# Replacing residues in a minibinder against formyltetrahydrofolate deformylase

The target was formyltetrahydrofolate deformylase from Gammaproteobacteria.

Target sequence: MQHEKNHFILKISCPATSGIVAAVASCLAGNGCYIGEMAQFDDEYSGTFFMRAVFRFNDGHDGDIQQLKTGFDVVAKDFAMQWELHDTRRPMRVLFVVRCAFC

Starting binder sequence: PRIERIEVDGQTFDVVIADDDEGNDKEITVYNVDNDNEEVFAIPISPKDGLSVEQILDRAKKIIKVMA

Nothing here was measured: the structures were predicted, and every binding outcome was inferred from them.

## Trial 1: Ala60Val

Ala60Val, in the binder's helix, ranked lower than the starting design, which remained the baseline. Neither residue made steady contact with the target, so the contacts did not explain the loss. Valine's branched side chain generally suits helices less well than alanine, which may have mattered.

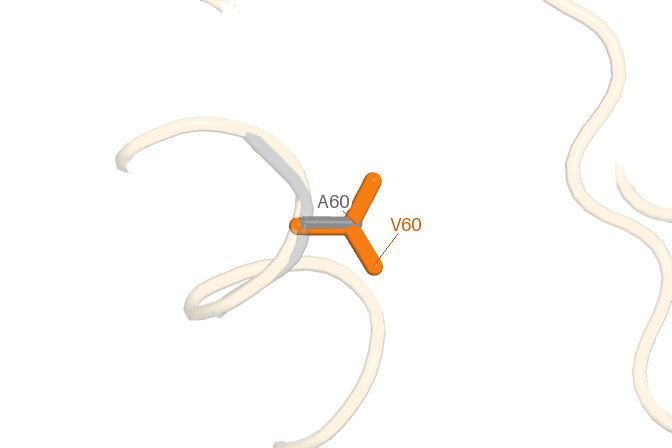
Ala60Val, with the old binder laid onto the new pose; old side chains are gray, new ones orange and target residues blue, though none is near enough to appear here. Only one of the repeated predictions is pictured each time, with dashes for its possible hydrogen bonds; the description keeps to bonds found in a majority of the models.

## Trial 2: Val66Ser

The helix replacement Val66Ser was predicted to weaken binding greatly. Valine had rested against the target's Gln40, Phe50 and Met51, and with serine the binder could not be placed reliably. A small, polar side chain probably covered this largely hydrophobic patch poorly.

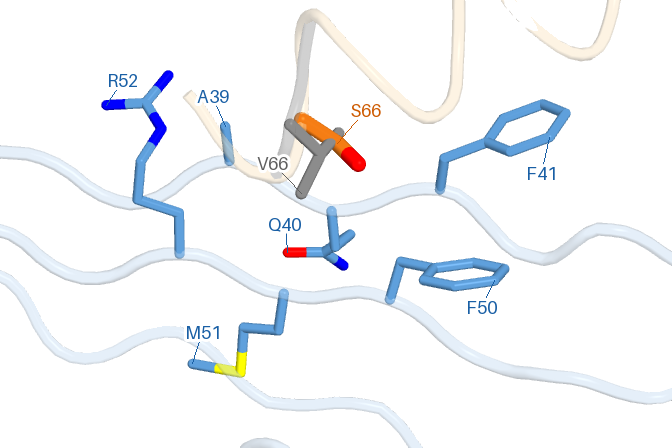
Val66Ser laid onto the earlier pose, with target Gln40, Phe50 and Met51.

## Trial 3: Arg59Tyr, Lys62His and Val66His

Together, Arg59Tyr, Lys62His and Val66His ranked far lower. These helix replacements removed Arg59's salt bridge to target Asp43 and changed the side chains lying against target Phe41 and Phe50. No dependable pose emerged, and the loss could not be assigned to any single replacement.

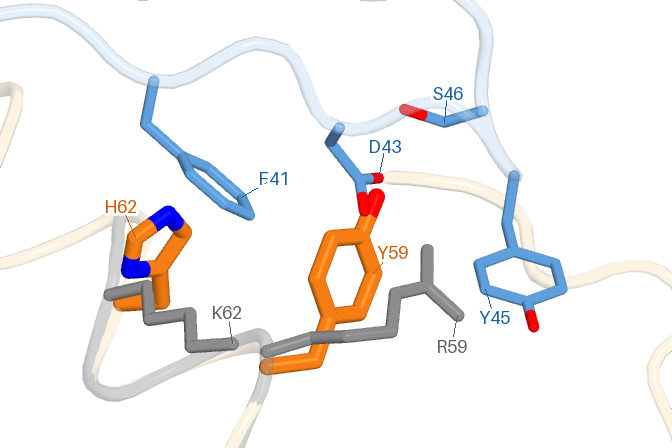
Arg59Tyr and Lys62His laid onto the earlier pose, with target Phe41, Asp43 and Tyr45.

## Trial 4: Val30Ala

The predicted effect of Val30Ala was positive, and the variant became the baseline. This position in the binder's third strand had no steady target contact before or after, so any benefit was presumably indirect.

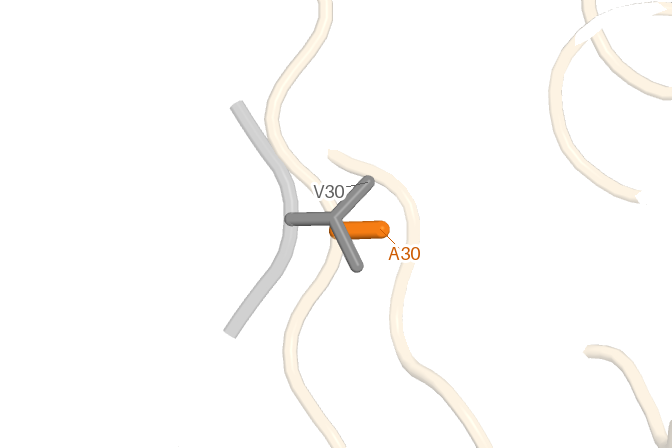
Val30Ala, with no target residue close enough to draw.

## Trial 5: Ser46Pro, Pro47Lys and Arg59Gln

With Ser46Pro, Pro47Lys and Arg59Gln, the binder was predicted to bind more tightly, and all three were kept. In the helix, Gln59 exchanged arginine's salt bridge with target Asp43 for a hydrogen bond and stayed against target Tyr45. Pro46, in the fourth strand, only grazed that tyrosine, while loop position 47 still made no steady contact.

Elsewhere, binder Ile45 gained contact with target Tyr45, and binder Ile63 lost contact with target Asp43. This trial alone could not show which replacement helped.

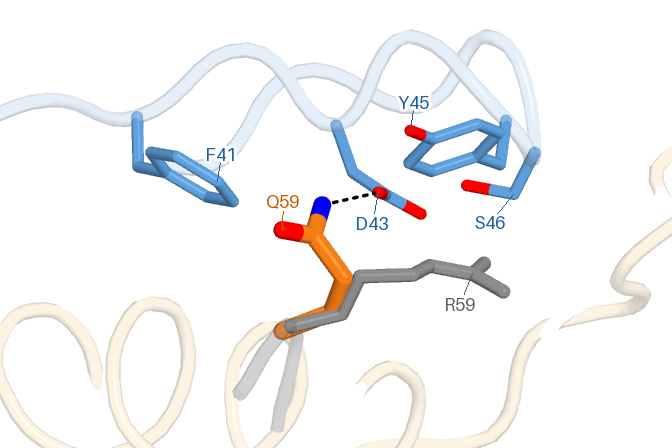
Arg59Gln, with target Phe41, Asp43 and Tyr45.

## Trial 6: Asp49Tyr

Asp49Tyr ranked higher and joined the baseline. Both the old and new loop residues lay against target Tyr45. An aromatic ring probably offered that tyrosine a broader packing surface than a short, charged aspartate could.

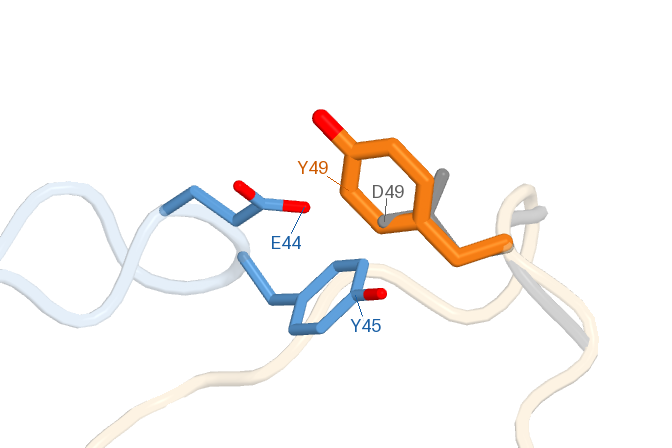
Asp49Tyr, with target Glu44 and Tyr45.

## Trial 7: Val66Phe

Val66Phe had a strongly negative predicted effect. Phenylalanine kept valine's contacts with target Gln40, Phe41, Phe50 and Met51 and also reached Ala39, while binder Gln59 and Ile63 gained packing against target Asp43. However, the backbone hydrogen bond to target Arg52 disappeared. The larger ring may have shifted the helix, so that added contact came with a poorer fit.

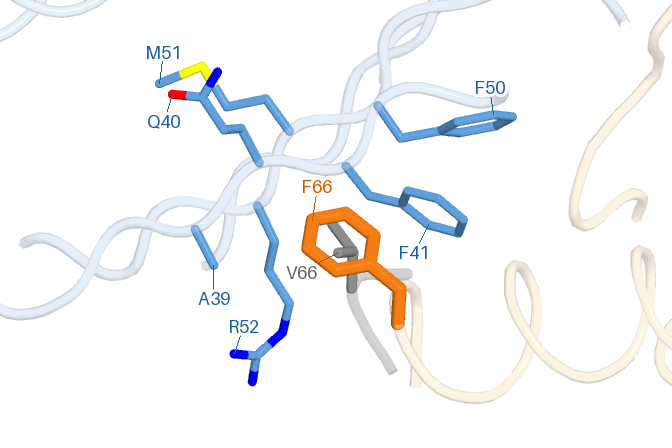
Val66Phe, with target Ala39, Phe50 and Arg52.

## Trial 8: Pro46Phe

The Pro46Phe variant was predicted to bind far more weakly. Where proline had only brushed target Tyr45, phenylalanine formed a hydrogen bond with it, backbone to backbone, and leaned on both it and target Ser46. Meanwhile, binder Ile45 lost its contact with that tyrosine. This loss, or the loss of proline's rigidity, may have outweighed the gains.

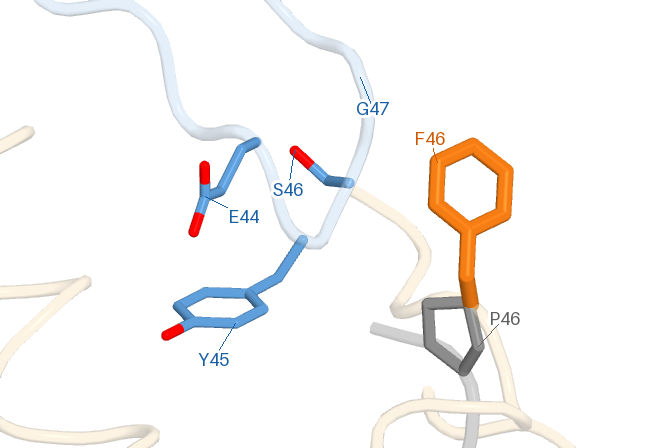
Pro46Phe, with target Tyr45 and Ser46.

## Trial 9: Ile43Leu, Ile63Arg and Val66Trp

Combining Ile43Leu, Ile63Arg and Val66Trp gave a design that ranked far lower. The original residues, from the fourth strand and the helix, had all touched target Phe50, and the variant had no trustworthy pose. Putting a charge and a bulky ring into this hydrophobic cluster plausibly disrupted it, though their effects were not separated.

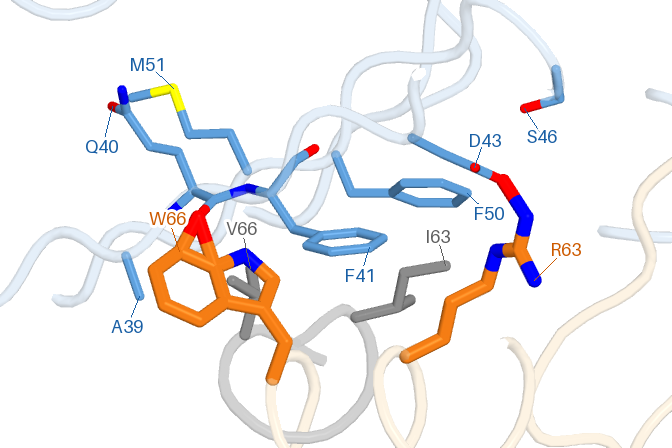
Val66Trp and Ile63Arg, with target Phe41, Asp43 and Phe50.

## Trial 10: Ile63Val

Ile63Val was predicted to weaken binding. The helix residue touched target Phe41 and Phe50 in both designs. Valine is one carbon smaller and may have filled the space beside those rings less completely.

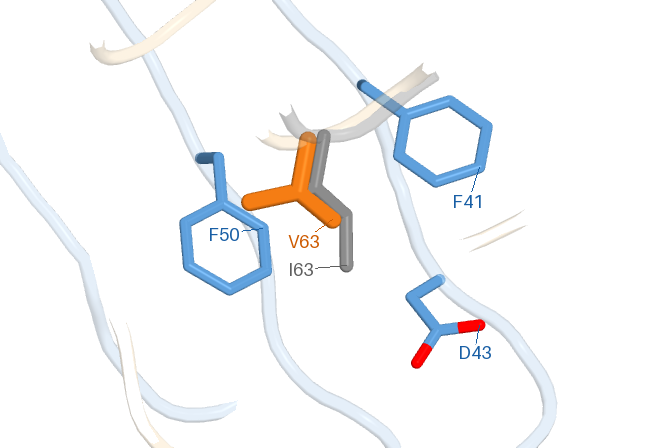
Ile63Val, with target Phe41, Asp43 and Phe50.

## Trial 11: Glu22Lys, Pro46Ser and Gln59Arg

For Glu22Lys, Pro46Ser and Gln59Arg, the predicted effect was large and negative. Loop position 22 made no steady target contact in either form, and serine lost proline's light touch on target Tyr45. Arg59 restored the salt bridge to target Asp43 and lay against target Phe41 and Tyr45. Recovering a charge pair was therefore no guarantee of a better rank.

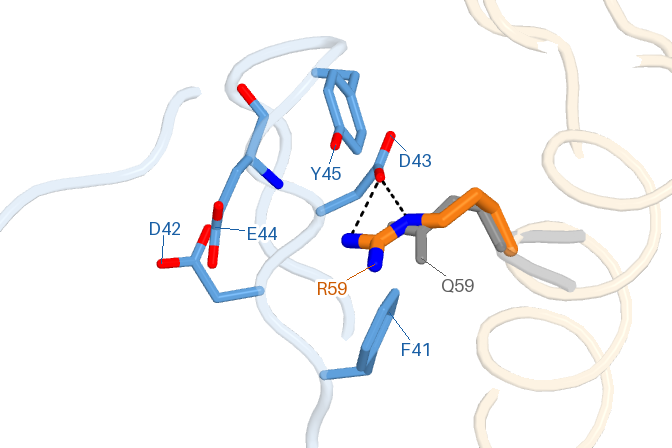
Gln59Arg, with target Phe41, Asp43 and Tyr45.

## Trial 12: Ile43Val, Pro44Glu and Leu51Phe

The design carrying Ile43Val, Pro44Glu and Leu51Phe ranked far below the baseline. The original strand and loop residues had faced target Tyr45, Ser46 and Phe50, but the variant docked differently. Binder Val43 met target Ser26, binder Glu44 skimmed target Gly30, and binder Phe51 settled against target Gly32, Cys33, Tyr34 and Asn58. With the whole pose changed, no individual replacement could be blamed.

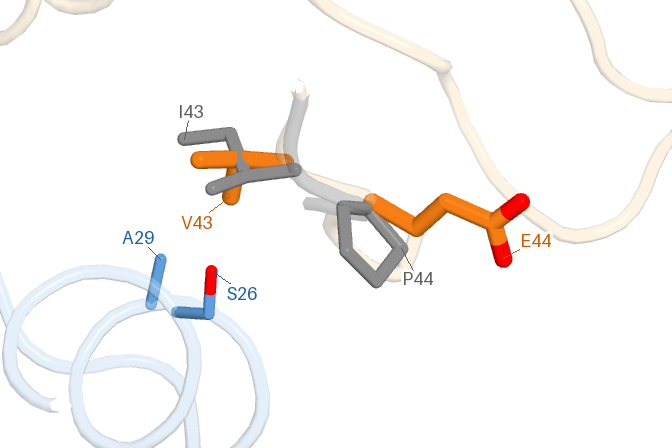
Ile43Val and Pro44Glu, with the old binder laid onto the new pose near target Ser26 and Ala29.

## Trial 13: Gln59Arg

On its own, Gln59Arg was predicted to weaken binding greatly. Arginine again replaced the hydrogen bond to target Asp43 with a salt bridge, kept contact with target Tyr45 and reached target Phe41. This replacement was thus enough to produce a large loss like that in trial 11. The contacts gave no obvious reason, though partly burying a long, charged side chain between aromatic rings may have been costly.

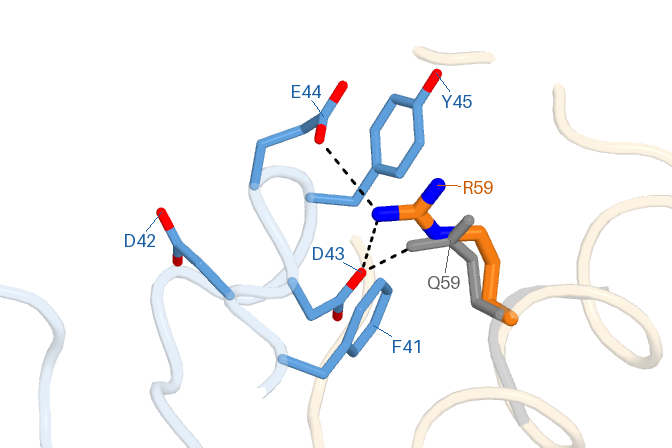
Gln59Arg, with target residues Phe41 through Tyr45.

## Trial 14: Ile45Leu, Ile63Leu and Val66Lys

After Ile45Leu, Ile63Leu and Val66Lys, the binder was predicted to bind much more weakly. The isoleucines had between them covered target Tyr45, Phe41 and Phe50, and the variant's placement was too uncertain to read contacts from. Lysine probably suited valine's hydrophobic site poorly, but the differently branched leucines could also have contributed.

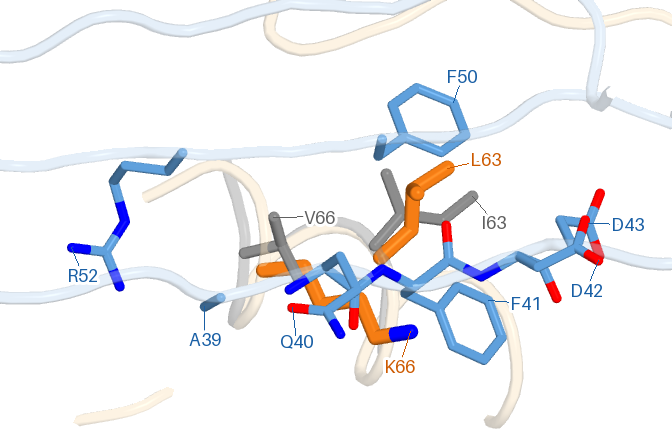
Val66Lys and Ile63Leu laid onto the earlier pose, with target Phe41, Phe50 and Arg52.

## Trial 15: Lys62Tyr

Lys62Tyr ranked far lower. The helix lysine had rested on target Phe41, as its hydrocarbon stem allows. The variant adopted another pose, with tyrosine touching target Gly36 and Glu37 and hydrogen bonding to the Gly36 backbone. A rigid ring may not have fitted where flexible lysine did.

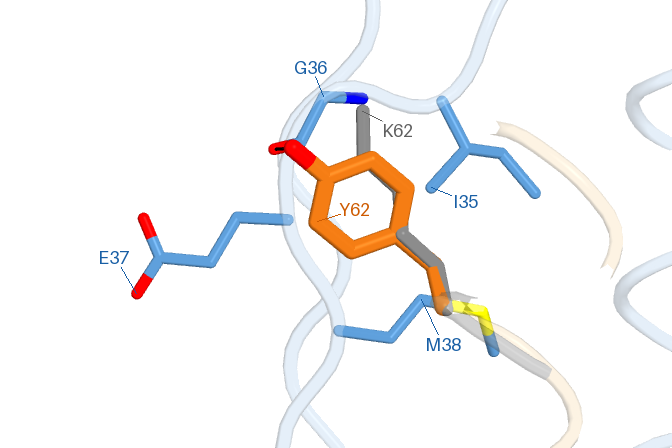
Lys62Tyr, with the old binder laid onto the new pose near target Gly36 and Glu37.

## Trial 16: Tyr49Phe, Gln59Asn and Ile63Val

Tyr49Phe, Gln59Asn and Ile63Val left the ranking essentially unchanged, so the baseline was retained. Binder Phe49 still met target Tyr45, and Val63 still met target Phe41 and Phe50. Asn59 kept the hydrogen bond to target Asp43 and the contact with Tyr45, and added target Phe41. Since Ile63Val alone had ranked lower, one or both of the other replacements apparently compensated.

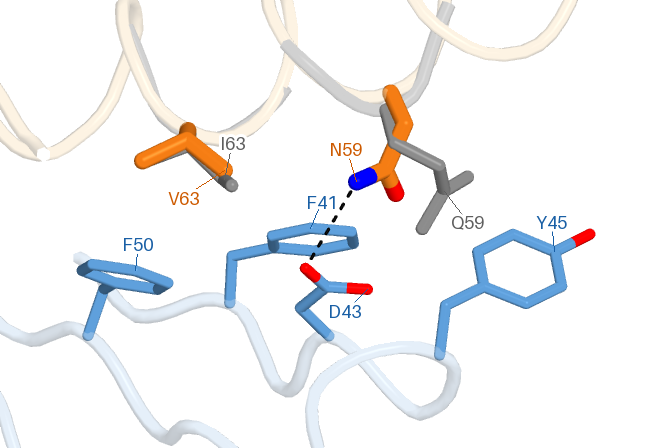
Gln59Asn and Ile63Val, with target Phe41, Asp43, Tyr45 and Phe50.

## The design with Val30Ala, Ser46Pro, Pro47Lys, Asp49Tyr and Arg59Gln

The best design carried the replacements from trials 4, 5 and 6. It ranked far higher than the start, and its interface was predicted with confidence.

Final binder sequence: PRIERIEVDGQTFDVVIADDDEGNDKEITAYNVDNDNEEVFAIPIPKKYGLSVEQILDQAKKIIKVMA

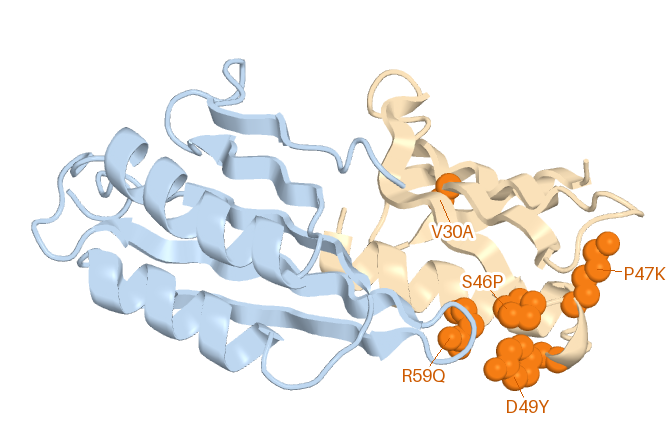
The final complex, with the target pale blue, the binder pale orange and side chains that differ from the start as orange spheres.

## What this target wants from a binder

The predictions favored closely fitted hydrophobic cover for the target's Phe41, Tyr45 and Phe50. The binder's own Phe41, Ile43, Ile63, Val66 and Met67 gathered around target Phe50, while Lys62, Ile63 and Val66 covered target Phe41. Val66 and Met67 added backbone hydrogen bonds to target Arg52 and Lys11, respectively. Compact, nonpolar valine was preferred at binder position 66, isoleucine over valine at 63, and lysine over tyrosine at 62.

Around target Tyr45, the favored arrangement combined binder Ile45 and Leu51 with an aromatic residue at 49. At binder position 59, a neutral amide that hydrogen bonded to target Asp43 was preferred to arginine. Away from the interface, alanine outranked valine at 30.

The predictions argued against polar or bulky side chains at binder position 66, phenylalanine at 46, arginine at 59 and valine at 60. Extra contacts or a salt bridge did not in themselves improve a design, and were best weighed against the packing and hydrogen bonds they displaced.